The target is a glycosyltransferase subfamily 4-like N-terminal domain-containing protein from Streptomyces, and the chain shown may be only one domain of it. Glycosyltransferases are enzymes that move sugar units from activated donors onto acceptor molecules.

Target sequence: MHISFLIHNAYGIGGTIRTTYNLARTLGEQHDVEIVSVFRHRDQPIFDPGPQVRLSHLVDLRKSSPSYDGGDPDHSRPAQVFPVTEGRYKQYSALTDRRIADHLRSLEADIVVGTRPGLNVHIAREARRGPVRVGQEHLTLSTHSKGLKRALRAVYPGWTR

Where does the binder sit? The starting design, a minibinder of 92 residues, lays its first strand beside the target strand that runs from Val132 to Glu137, and the two pair through their backbones. Next to that strand is a greasy patch that includes the target's Ile111, faced by the binder's first helix. Around these lie Met1 and Asp110 on one side, the helix carrying Thr19 and Leu23 on another, and the loop from His138 to Thr140. The starting design also reaches the target's later residues, from Leu141 to Thr160.

Starting design: DDDRALELLAAMLRGGFDFPLVVFDVGRVSAEEIARAISEALGSPVEVKRDRDGRFVGILADVSEGYRLLFIPDRETRLLFIYRVDPNFRLD

Structure prediction before any mutation:
């Protein structure tokens, strides 16, 4: 299978980053696996995805890079798709909205995996119909209700169809 | 399409799946097929809960000493909800 992970910043440190790398490395032994990082702030990732996992980025924030995106006018404009209620909202922009959408609309993977709520919103809106859509959510059993199901149905329009 | 969701779930469980919730598009896969795929991937039986009418409600699996996984397939959304629960959690 072709499996594509969409992650906030694969070049950093964090539990979600480490867990994603460990899973991708294991899957990469038998599948075509890529990690697509929304942001890149350094040349080398801290974690090692192994030789069989491809790593790429959408927005380059390395100040010394010839492809530095921090000067793009859209980088200074607020996100319109990435949800304002998402904890990372302030790091997202019109630039990330555009680049995430362009990536997802061209993606021909078997499976697309979102790793946080805002990226799951992008996947629901912008991923092709062919991929199986998987989303990581930070929910507890205590929040499982008819109200939660209605909210997820509204946030993930067409996810299952 | 539906087999790909089960193949990923099985691979994640074998690979040490350990984040709190994942929402899967399981399409039309039955709750019984999901329970069998989880049991096969873990190499152990799973607990299955049904309501008073015998309708499938949830699947409980032991994955680590620190927690269990509760799988709730939802027919209306066609999503599989996966929750981490305490190691002492019981179905009913």
């Amino acid at each position: 299978m072709h499996i594509s992970f969409l992650i906030h910043n694969a070049y950093g440190i964090g539990g979600t980053i480490r867990t994603t790398y460990n899973l991708a490395r294991t899957l990469g032994e038998q599948h075509d696996v890529e990690i697509v990082s929304v942001f890149r702030h350094r040349d080398q990732p801290i974690f090692d995805p192994g030789p069989q996992v491809r790593l790429s980025h959408l927005v380059d924030l390395r100040k010394s890079s010839p492809s530095y995106d921090g000067g793009d006018p859209d980088h200074s404009r607020p996100a319109q798709v990435f949800p304002v209620t998402e904890g990372r909202y302030k790091q997202y922009s019109a630039l990330t909205d555009r680049r995430i959408a362009d990536h997802l609309r061209s993606l021909e993977a078997d499976i697309v995996v979102g790793t946080r709520p805002g990226l799951n919103v992008h996947i629901a809106r912008e991923a092709r119909r062919g991929p199986v859509r998987v989303g990581q959510e930070h929910l507890t059993l205590s929040t499982h209700s008819k109200g939660l199901k209605r909210a997820l149905r509204a946030v993930y329009p067409g996810w299952t169809r | 399409d539906d087999d790909r969701a089960l193949e990923l779930l099985a691979a994640m469980l074998r690979g040490g799946f350990d984040f709190p919730l994942v929402v899967f598009d399981v399409g039309r896969v039955s709750a019984e097929e999901i329970a069998r795929a989880i049991s096969e991937a873990l190499g152990s039986p799973v607990e299955v809960k049904r309501d008073r009418d015998g309708r499938f409600v949830g699947i409980l699996a032991d994955v680590s000493e620190g927690y269990r996984l509760l799988f709730i397939p939802d027919r209306e959304t066609r999503l599989l909800f996966i929750y981490r629960v305490d190691p002492n959690f019981r179905l009913d």

How is binding judged here? Every structure and every outcome below comes from a prediction model; nothing has been tested in the laboratory, so whether any of these designs truly binds is unknown.

What happens when the first helix and the loop after it change together, through p.Leu8Trp and p.Phe19Tyr? In the starting design, Leu8 lies against the target's Ile111, while Phe19 rests on the target's Thr19 and Gln136. This mutant is predicted to bind better, and it becomes the working design. Trp8 now covers the target's Ile3, Leu27, Ile111, Val113 and Val134, and Tyr19 adds hydrogen bonds to the target's Thr20 and Gln136. A larger greasy side chain on a greasy patch, plus a new hydroxyl among polar neighbors, probably helps, though the two effects cannot be separated.

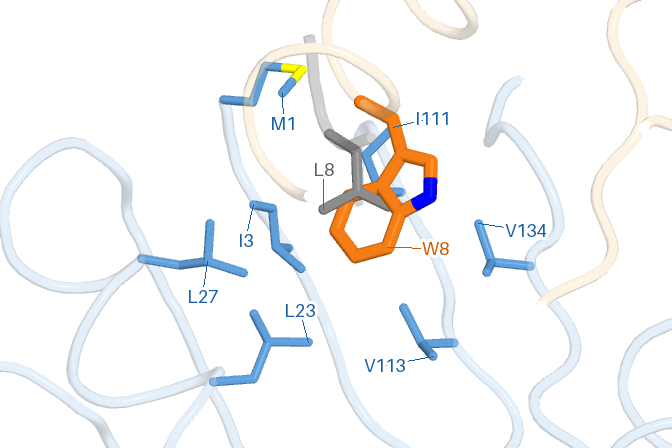
The p.Leu8Trp substitution, with the old side chain in gray, the new one in orange and target residues including Ile3, Leu27, Ile111, Val113 and Val134 in blue. In every panel, a dashed line is a polar contact in that particular model; some don't hold up in repeat predictions, and the text doesn't count them.

Can the working design take p.Glu7Arg in the first helix, p.Pro20Val in the loop before the first strand, and p.Phe89Asp near the end of the chain? Glu7 lies against the target's Met1, Pro20 against His138 and Phe89 against Leu141. The mutant is predicted to bind far worse, and the working design stays as it is. The model settles on no trustworthy placement for it, so there are no new contacts to read and no way to say which substitution does the damage.

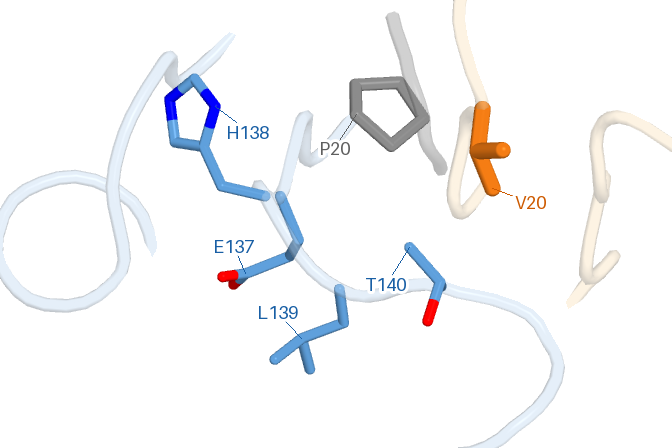
The p.Pro20Val substitution, with the mutant laid onto the earlier design's pose, near the target's Glu137, His138, Leu139 and Thr140.

What do p.Trp8Phe, p.Gly15His and p.Leu79Gln do as a set? Trp8 spans the greasy patch, Gly15 in the same helix only grazes the target's Leu23 and Thr26, and Leu79 in the fifth strand touches Trp159 and Thr160. The mutant is predicted to bind better and is carried forward. Phe8 keeps every neighbor of Trp8 except Leu27, Gln79 keeps only Trp159, and His15 rests on the target's Asn22 and Leu23 while hydrogen bonding to Thr26. One plausible contribution is His15, which brings a polar side chain to a spot where glycine has none.

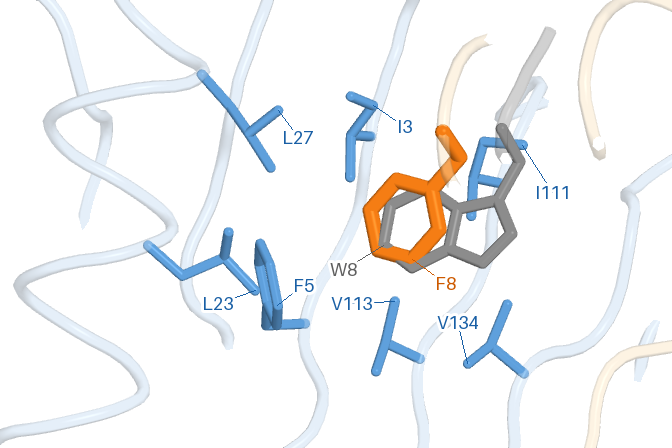
The p.Trp8Phe substitution, with the target's Ile3, Phe5, Leu23, Leu27, Ile111, Val113 and Val134.

How does the design respond to p.Phe24Ile and p.Asp25Glu in the first strand, with p.Tyr83Glu in the fifth? Phe24 sits on the target's Val134. Asp25 pairs through its backbone with Arg133 and forms a salt bridge with it, and Tyr83 touches Thr140, Leu141 and His144, with a hydrogen bond to the histidine. This mutant too is predicted to bind better, and it replaces the working design. Ile24 still covers Val134, and Glu25 keeps the strand pairing while its side chain hydrogen bonds to the backbone of Arg133. Glu83 turns to different neighbors, Trp159 and Arg161, and its salt bridge with that arginine is a likely gain, since opposite charges attract.

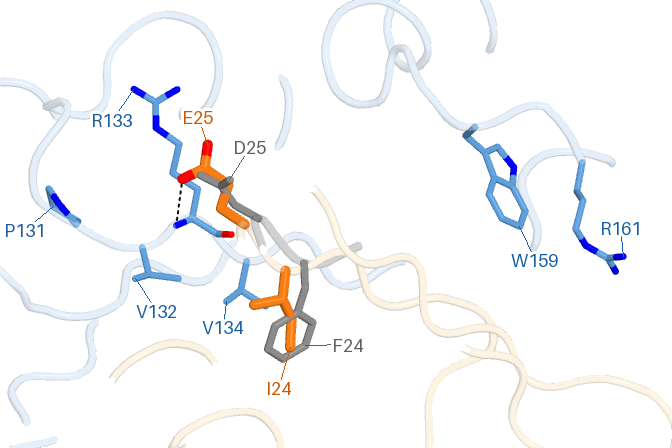
The p.Asp25Glu and p.Phe24Ile substitutions, with target residues including Val132, Arg133, Val134, Trp159 and Arg161.

Does it matter if p.Tyr19Phe, p.Ile24Phe and p.Glu83Met are made together? Tyr19 touches the target's Thr19, Gln136 and His138 and hydrogen bonds to Gln136; Ile24 covers Val134; Glu83 holds its salt bridge with Arg161. The mutant is predicted to bind worse, so the working design is kept. Phe19 still lies against Gln136 and His138, Phe24 still covers Val134, and Met83 moves to Leu148 and Leu152. Losing a hydrogen bond and a salt bridge at once may explain the decline, but the three substitutions are not told apart.

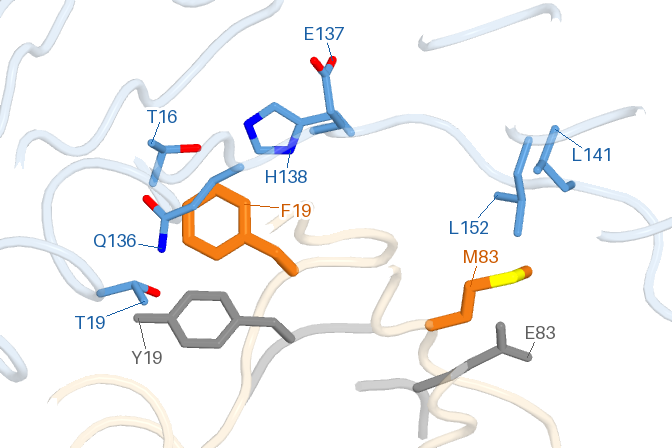
The p.Tyr19Phe and p.Glu83Met substitutions, with target residues including Thr16, Thr19, Gln136, His138 and Leu152.

What about two new positive charges, p.Gly58Arg in the third strand and p.Glu76Arg in the loop before the fifth? Neither Gly58 nor Glu76 holds a lasting contact with the target in the working design. The mutant is predicted to bind better and becomes the working design. Yet neither arginine settles against the target either, so the contacts leave this improvement unexplained.

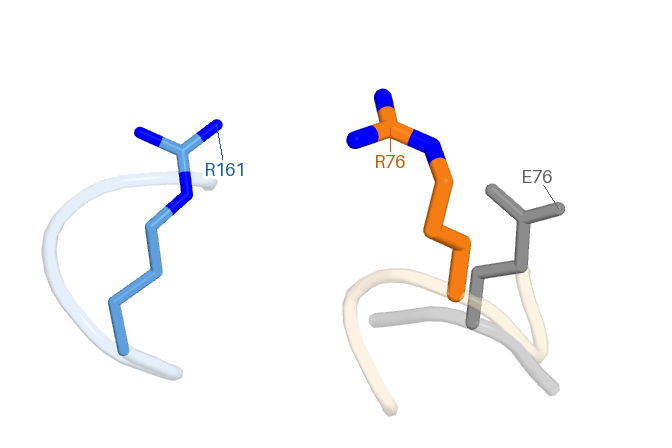
The p.Glu76Arg substitution, with the target's Arg161.

Can substitutions away from the interface matter? This mutant carries p.Arg28Asp and p.Gly43Arg in loops and p.Pro73Phe in the fourth strand, three positions that all stand clear of the target. It is predicted to bind worse, and the working design remains. The new residues do not reach the target, but contacts elsewhere disappear: Glu25's side-chain hydrogen bond to the backbone of Arg133, Thr77's touch on Pro157 and Phe81's on Tyr156. The effect may therefore be indirect, though how it arises is not visible.

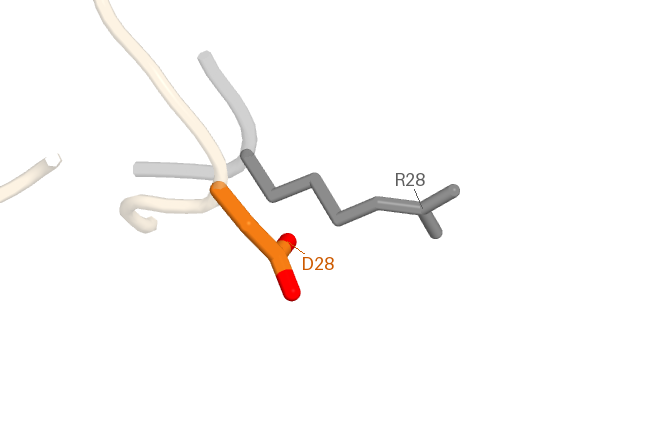
The p.Arg28Asp substitution, with no target residue close enough to be drawn.

Is p.Met12Leu, in the first helix, any different from the methionine when paired with p.Asp62Arg in the third strand? Met12 only grazes the target's Leu23, and Asp62 makes no lasting contact. The mutant is predicted to bind about as well as the working design, which is left in place. Leu12 rests more firmly on Leu23, while Arg62 remains clear of the target. Swapping one greasy side chain for another of similar size plausibly changes little.

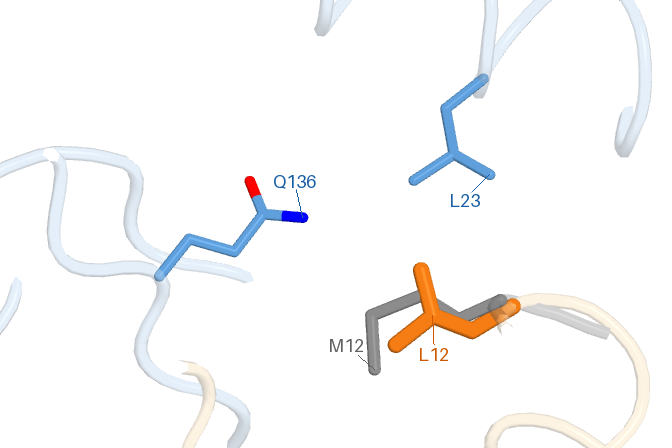
The p.Met12Leu substitution, with the target's Leu23 and Gln136.

What follows from p.Asp1Ser at the start of the chain and p.Ala31Pro in the second helix? Neither original residue has a steady contact with the target. Predicted binding is practically unchanged, and the working design stands. Ser1 just brushes the target's Val132, and Pro31 touches nothing. Phe8 gains Leu27 and Ile72 gains Trp159, while Arg58 comes close to the like-charged Arg161; none of this shifts the outcome noticeably.

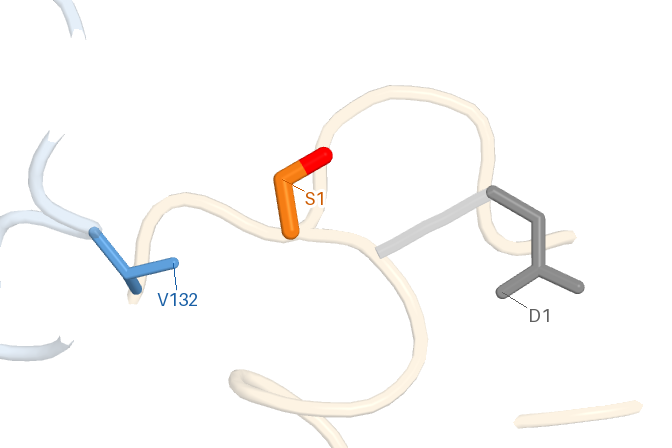
The p.Asp1Ser substitution, with the old binder laid onto the new pose, near the target's Val132.

And p.Arg68Lys with p.Ile72Thr, both in the fourth strand? Arg68 and Ile72 have no lasting contact with the target. The mutant is predicted to bind about equally well, so nothing is carried forward. Lys68 and Thr72 also stay off the target, which fits the lack of any clear effect.

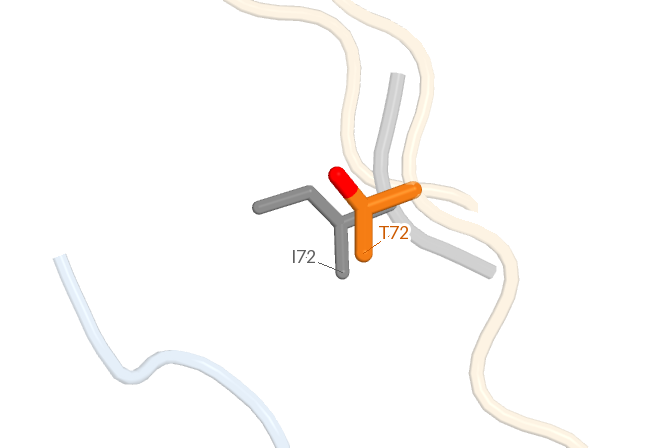
The p.Ile72Thr substitution, with no target residue close enough to be drawn.

Would an added hydroxyl in the fifth strand, p.Phe81Tyr, alter matters alongside p.Asp2Phe near the start of the chain? Phe81 lies against the target's Tyr156, and Asp2 only skims Val132. The mutant is predicted to bind worse, and the working design is retained. Tyr81 actually gains contacts, touching Gly158 and Trp159 as well as Tyr156 and hydrogen bonding to the backbone of the first two, while Phe2 finds no steady partner. The contacts do not explain the loss.

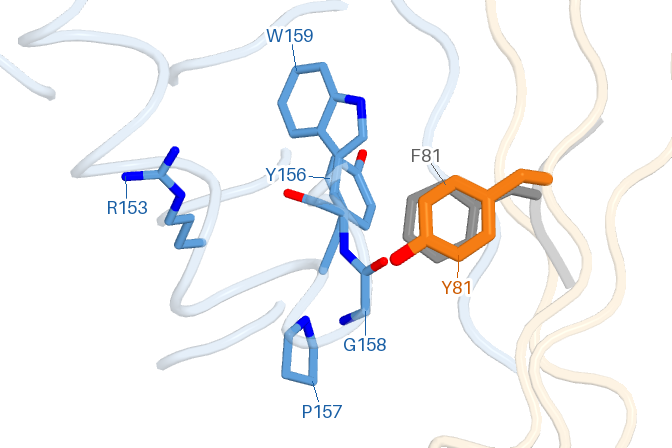
The p.Phe81Tyr substitution, with target residues including Tyr156, Pro157, Gly158 and Trp159.

What if tryptophan returns to the greasy patch as p.Phe8Trp, now with p.Pro20Leu in the loop? Phe8 covers the target's Ile3, Ile111, Val113 and Val134, and Pro20 rests on His138 and Leu139. The mutant is predicted to bind far worse, leaving the working design unchanged. Trp8 gives up Ile3 but reaches Phe5, Leu23 and Leu27, and Leu20 gains backbone pairing with Glu137 and a touch on Thr140. The larger ring system may fit less well in the current arrangement, but p.Pro20Leu could equally be at fault.

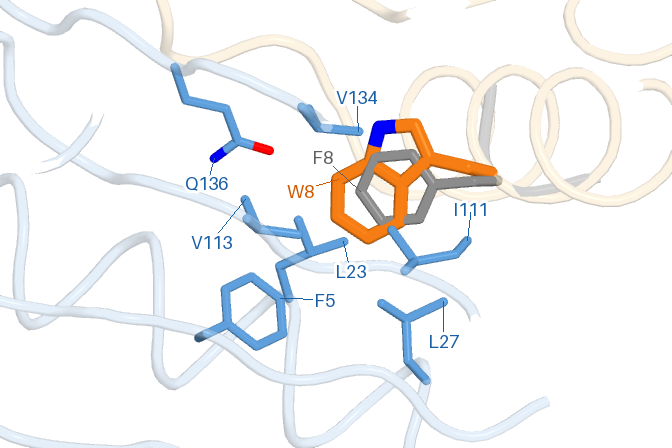
The p.Phe8Trp substitution, with target residues including Phe5, Leu23, Leu27, Ile111, Val113 and Val134.

How much rests on polar groups at the edges of the site? Here p.Asp2Arg, p.Arg4Met and p.Tyr19Phe come together. Asp2 skims the target's Val132. Arg4, in the first helix, forms a salt bridge with Asp110 and hydrogen bonds to the backbone of Asp110 and Gly130, and Tyr19 hydrogen bonds to Thr20 and Gln136. The mutant is predicted to bind worse, and the working design holds. Met4 still touches Met1 and Asp110 and Phe19 touches Thr16 and Gln136, but neither can replace the lost polar bonds, which is the likeliest reason.

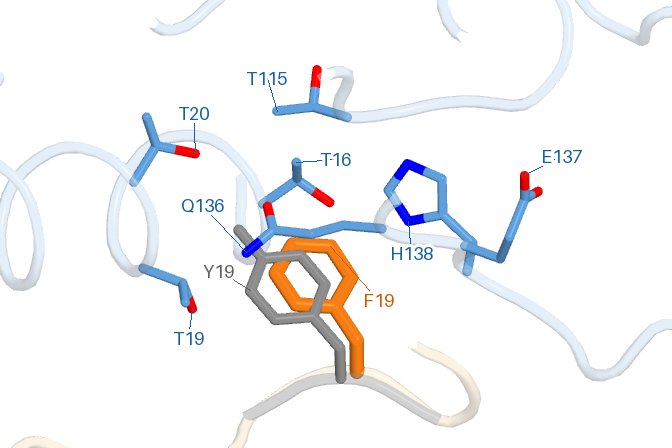
The p.Tyr19Phe substitution, with target residues including Thr16, Thr19, Thr20, Gln136 and His138.

What if p.Arg4Met is joined instead by p.Phe8Leu, one helical turn away? Arg4 has the salt bridge and hydrogen bonds just described, and Phe8 spans four greasy target residues. The mutant is predicted to bind far worse and is not carried forward. Met4 keeps only Met1 and Asp110, and Leu8 only Ile111 and Val134. Losing a charge partner for Asp110 and greasy cover in the same step probably accounts for it, in unknown shares.

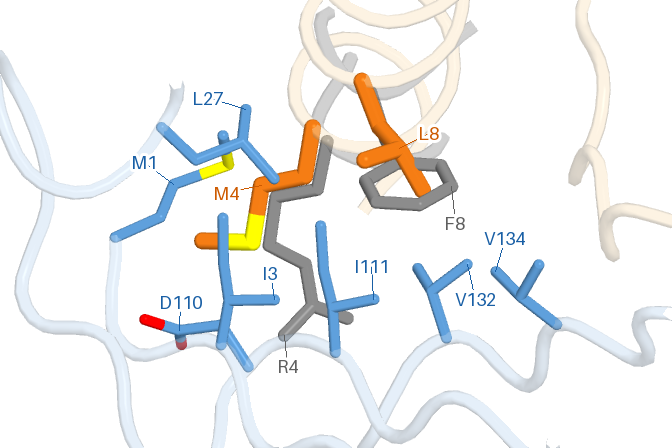
The p.Arg4Met and p.Phe8Leu substitutions, with target residues including Met1, Ile3, Asp110, Ile111, Val132 and Val134.

Does p.Met12Leu behave differently beside p.Ala37Val in the second helix and p.Arg75Glu in a loop? Met12 again only grazes the target's Leu23, and the other two residues touch nothing. The mutant is predicted to bind with no real difference, and the working design persists. Leu12 rests on Leu23, while Val37 and Glu75 stay clear of the target, so a small greasy gain at the rim seems to count for little.

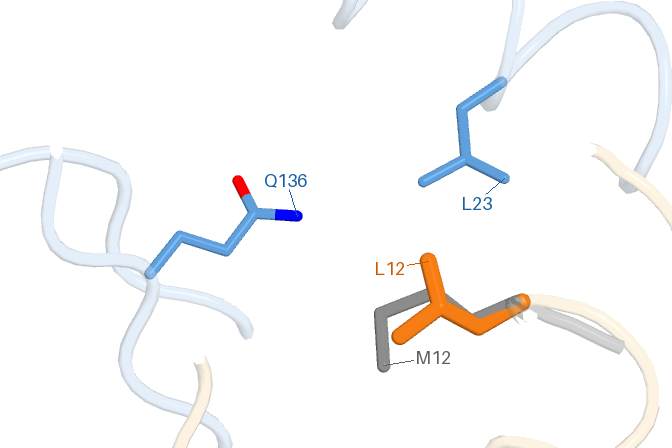
The p.Met12Leu substitution in this mutant, with the target's Leu23 and Gln136.

What do p.Glu7His in the first helix and p.Leu21Asn and p.Glu25Asp in the first strand do? Glu7 touches the target's Met1 and His31. Leu21 pairs with Glu137 through its backbone and lies against it, and Glu25 is bound to Arg133 through backbone and side chain alike. The mutant is predicted to bind worse, so the working design continues. His7 loses His31, and Asn21 keeps the pairing and adds a side-chain hydrogen bond to the backbone of Leu139. Asp25 even gains a salt bridge with Arg133. With bonds gained as well as lost, the contacts give no clear cause.

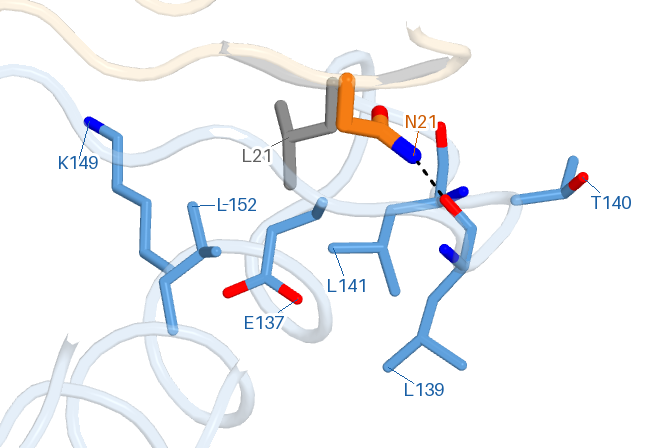
The p.Leu21Asn substitution, with target residues including Glu137, Leu139, Thr140 and Leu141.

How does the site take two less polar side chains, p.Tyr19Phe and p.Gln79Leu? Tyr19 hydrogen bonds to the target's Thr20 and Gln136, while Gln79 only skims Tyr156 and Pro157. The mutant is predicted to bind worse, and the working design is kept. Phe19 touches Thr16, Thr19, Gln136 and His138 but has no hydroxyl, and Leu79 settles on Tyr156, Trp159 and Thr160. The extra greasy contact apparently does not repay the lost hydrogen bonds.

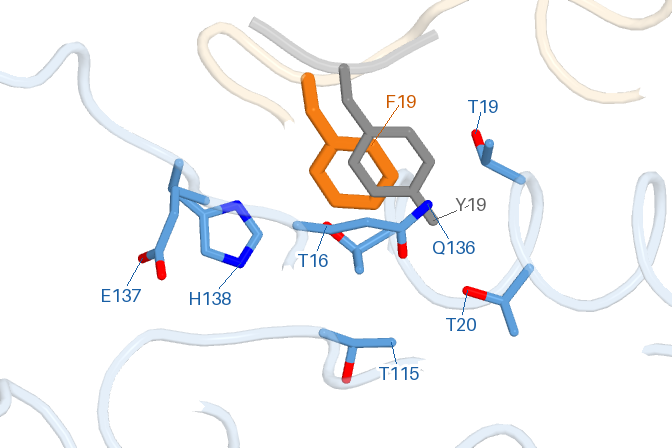
The p.Tyr19Phe substitution beside p.Gln79Leu, with target residues including Thr16, Thr19, Thr20, Gln136 and His138.

Finally, what do p.Met12His, p.Pro20Thr and p.Leu21His bring? Met12 grazes the target's Leu23, Pro20 rests on His138 and Leu139, and Leu21 pairs with and lies against Glu137. The mutant is predicted to bind worse, and the working design is unaltered. His12 hydrogen bonds to Gln136, Thr20 bonds to the backbone of Glu137, His138 and Leu139, and His21 to that of Leu139. So many new polar bonds alongside a poorer outcome leave the result unexplained by contacts.

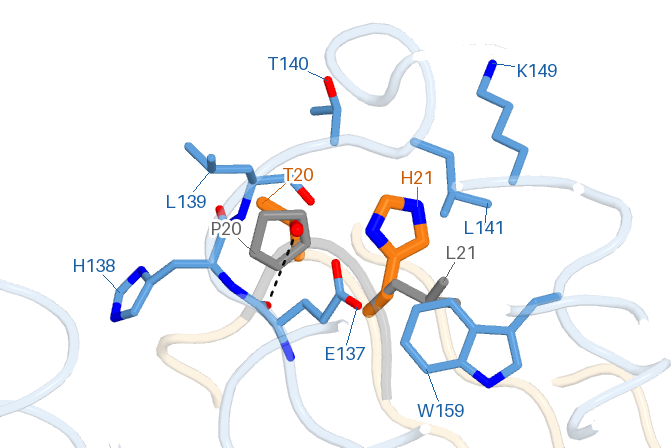
The p.Leu21His and p.Pro20Thr substitutions, with target residues including Glu137, His138, Leu139, Thr140 and Leu141.

Which design stands at the end? It is the mutant that brought in Arg58 and Arg76, built on the earlier gains, and it is predicted to bind far better than the starting design.

Final design: DDDRALEFLAAMLRHGFDYPLVVIEVGRVSAEEIARAISEALGSPVEVKRDRDGRFVRILADVSEGYRLLFIPDRRTRQLFIERVDPNFRLD

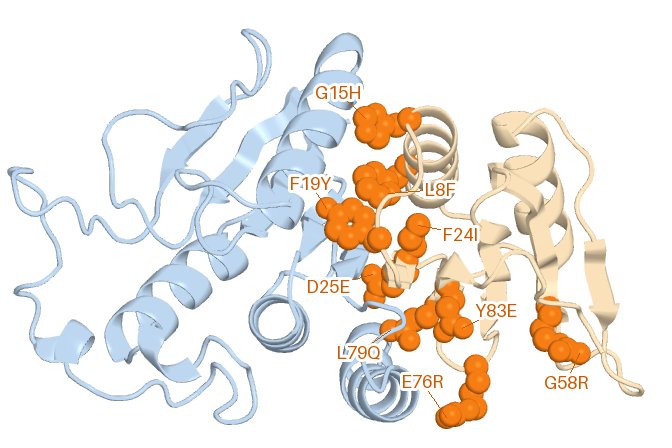
The whole final complex, with the target in pale blue, the binder in pale orange and the side chains that differ from the start as orange spheres.

What, then, does this target want from a binder? The predictions favor a first strand that pairs with the target's Arg133, Gly135 and Glu137, and a first helix that covers the greasy patch of Ile3, Ile111, Val113 and Val134. At position 8 they favor phenylalanine: leucine and tryptophan both appear in mutants that fare far worse, though never alone. Position 4 calls for arginine, facing Asp110, and position 19 for tyrosine, whose hydroxyl suits Thr20 and Gln136; each greasy replacement there comes with a loss, always in company. Glutamate at 25, isoleucine at 24, leucine at 21 and proline at 20 are also favored, with the same doubt. Histidine at 15 arrives with a gain, position 12 accepts methionine or leucine, and glutamine at 79 does better than leucine in both sets that compare them. Arg58 and Arg76 come with a gain that no contact explains. What to avoid is trading the polar groups at 4 and 19 for greasy ones, and assuming that more contacts mean better predicted binding, since several mutants gain contacts and still fare worse.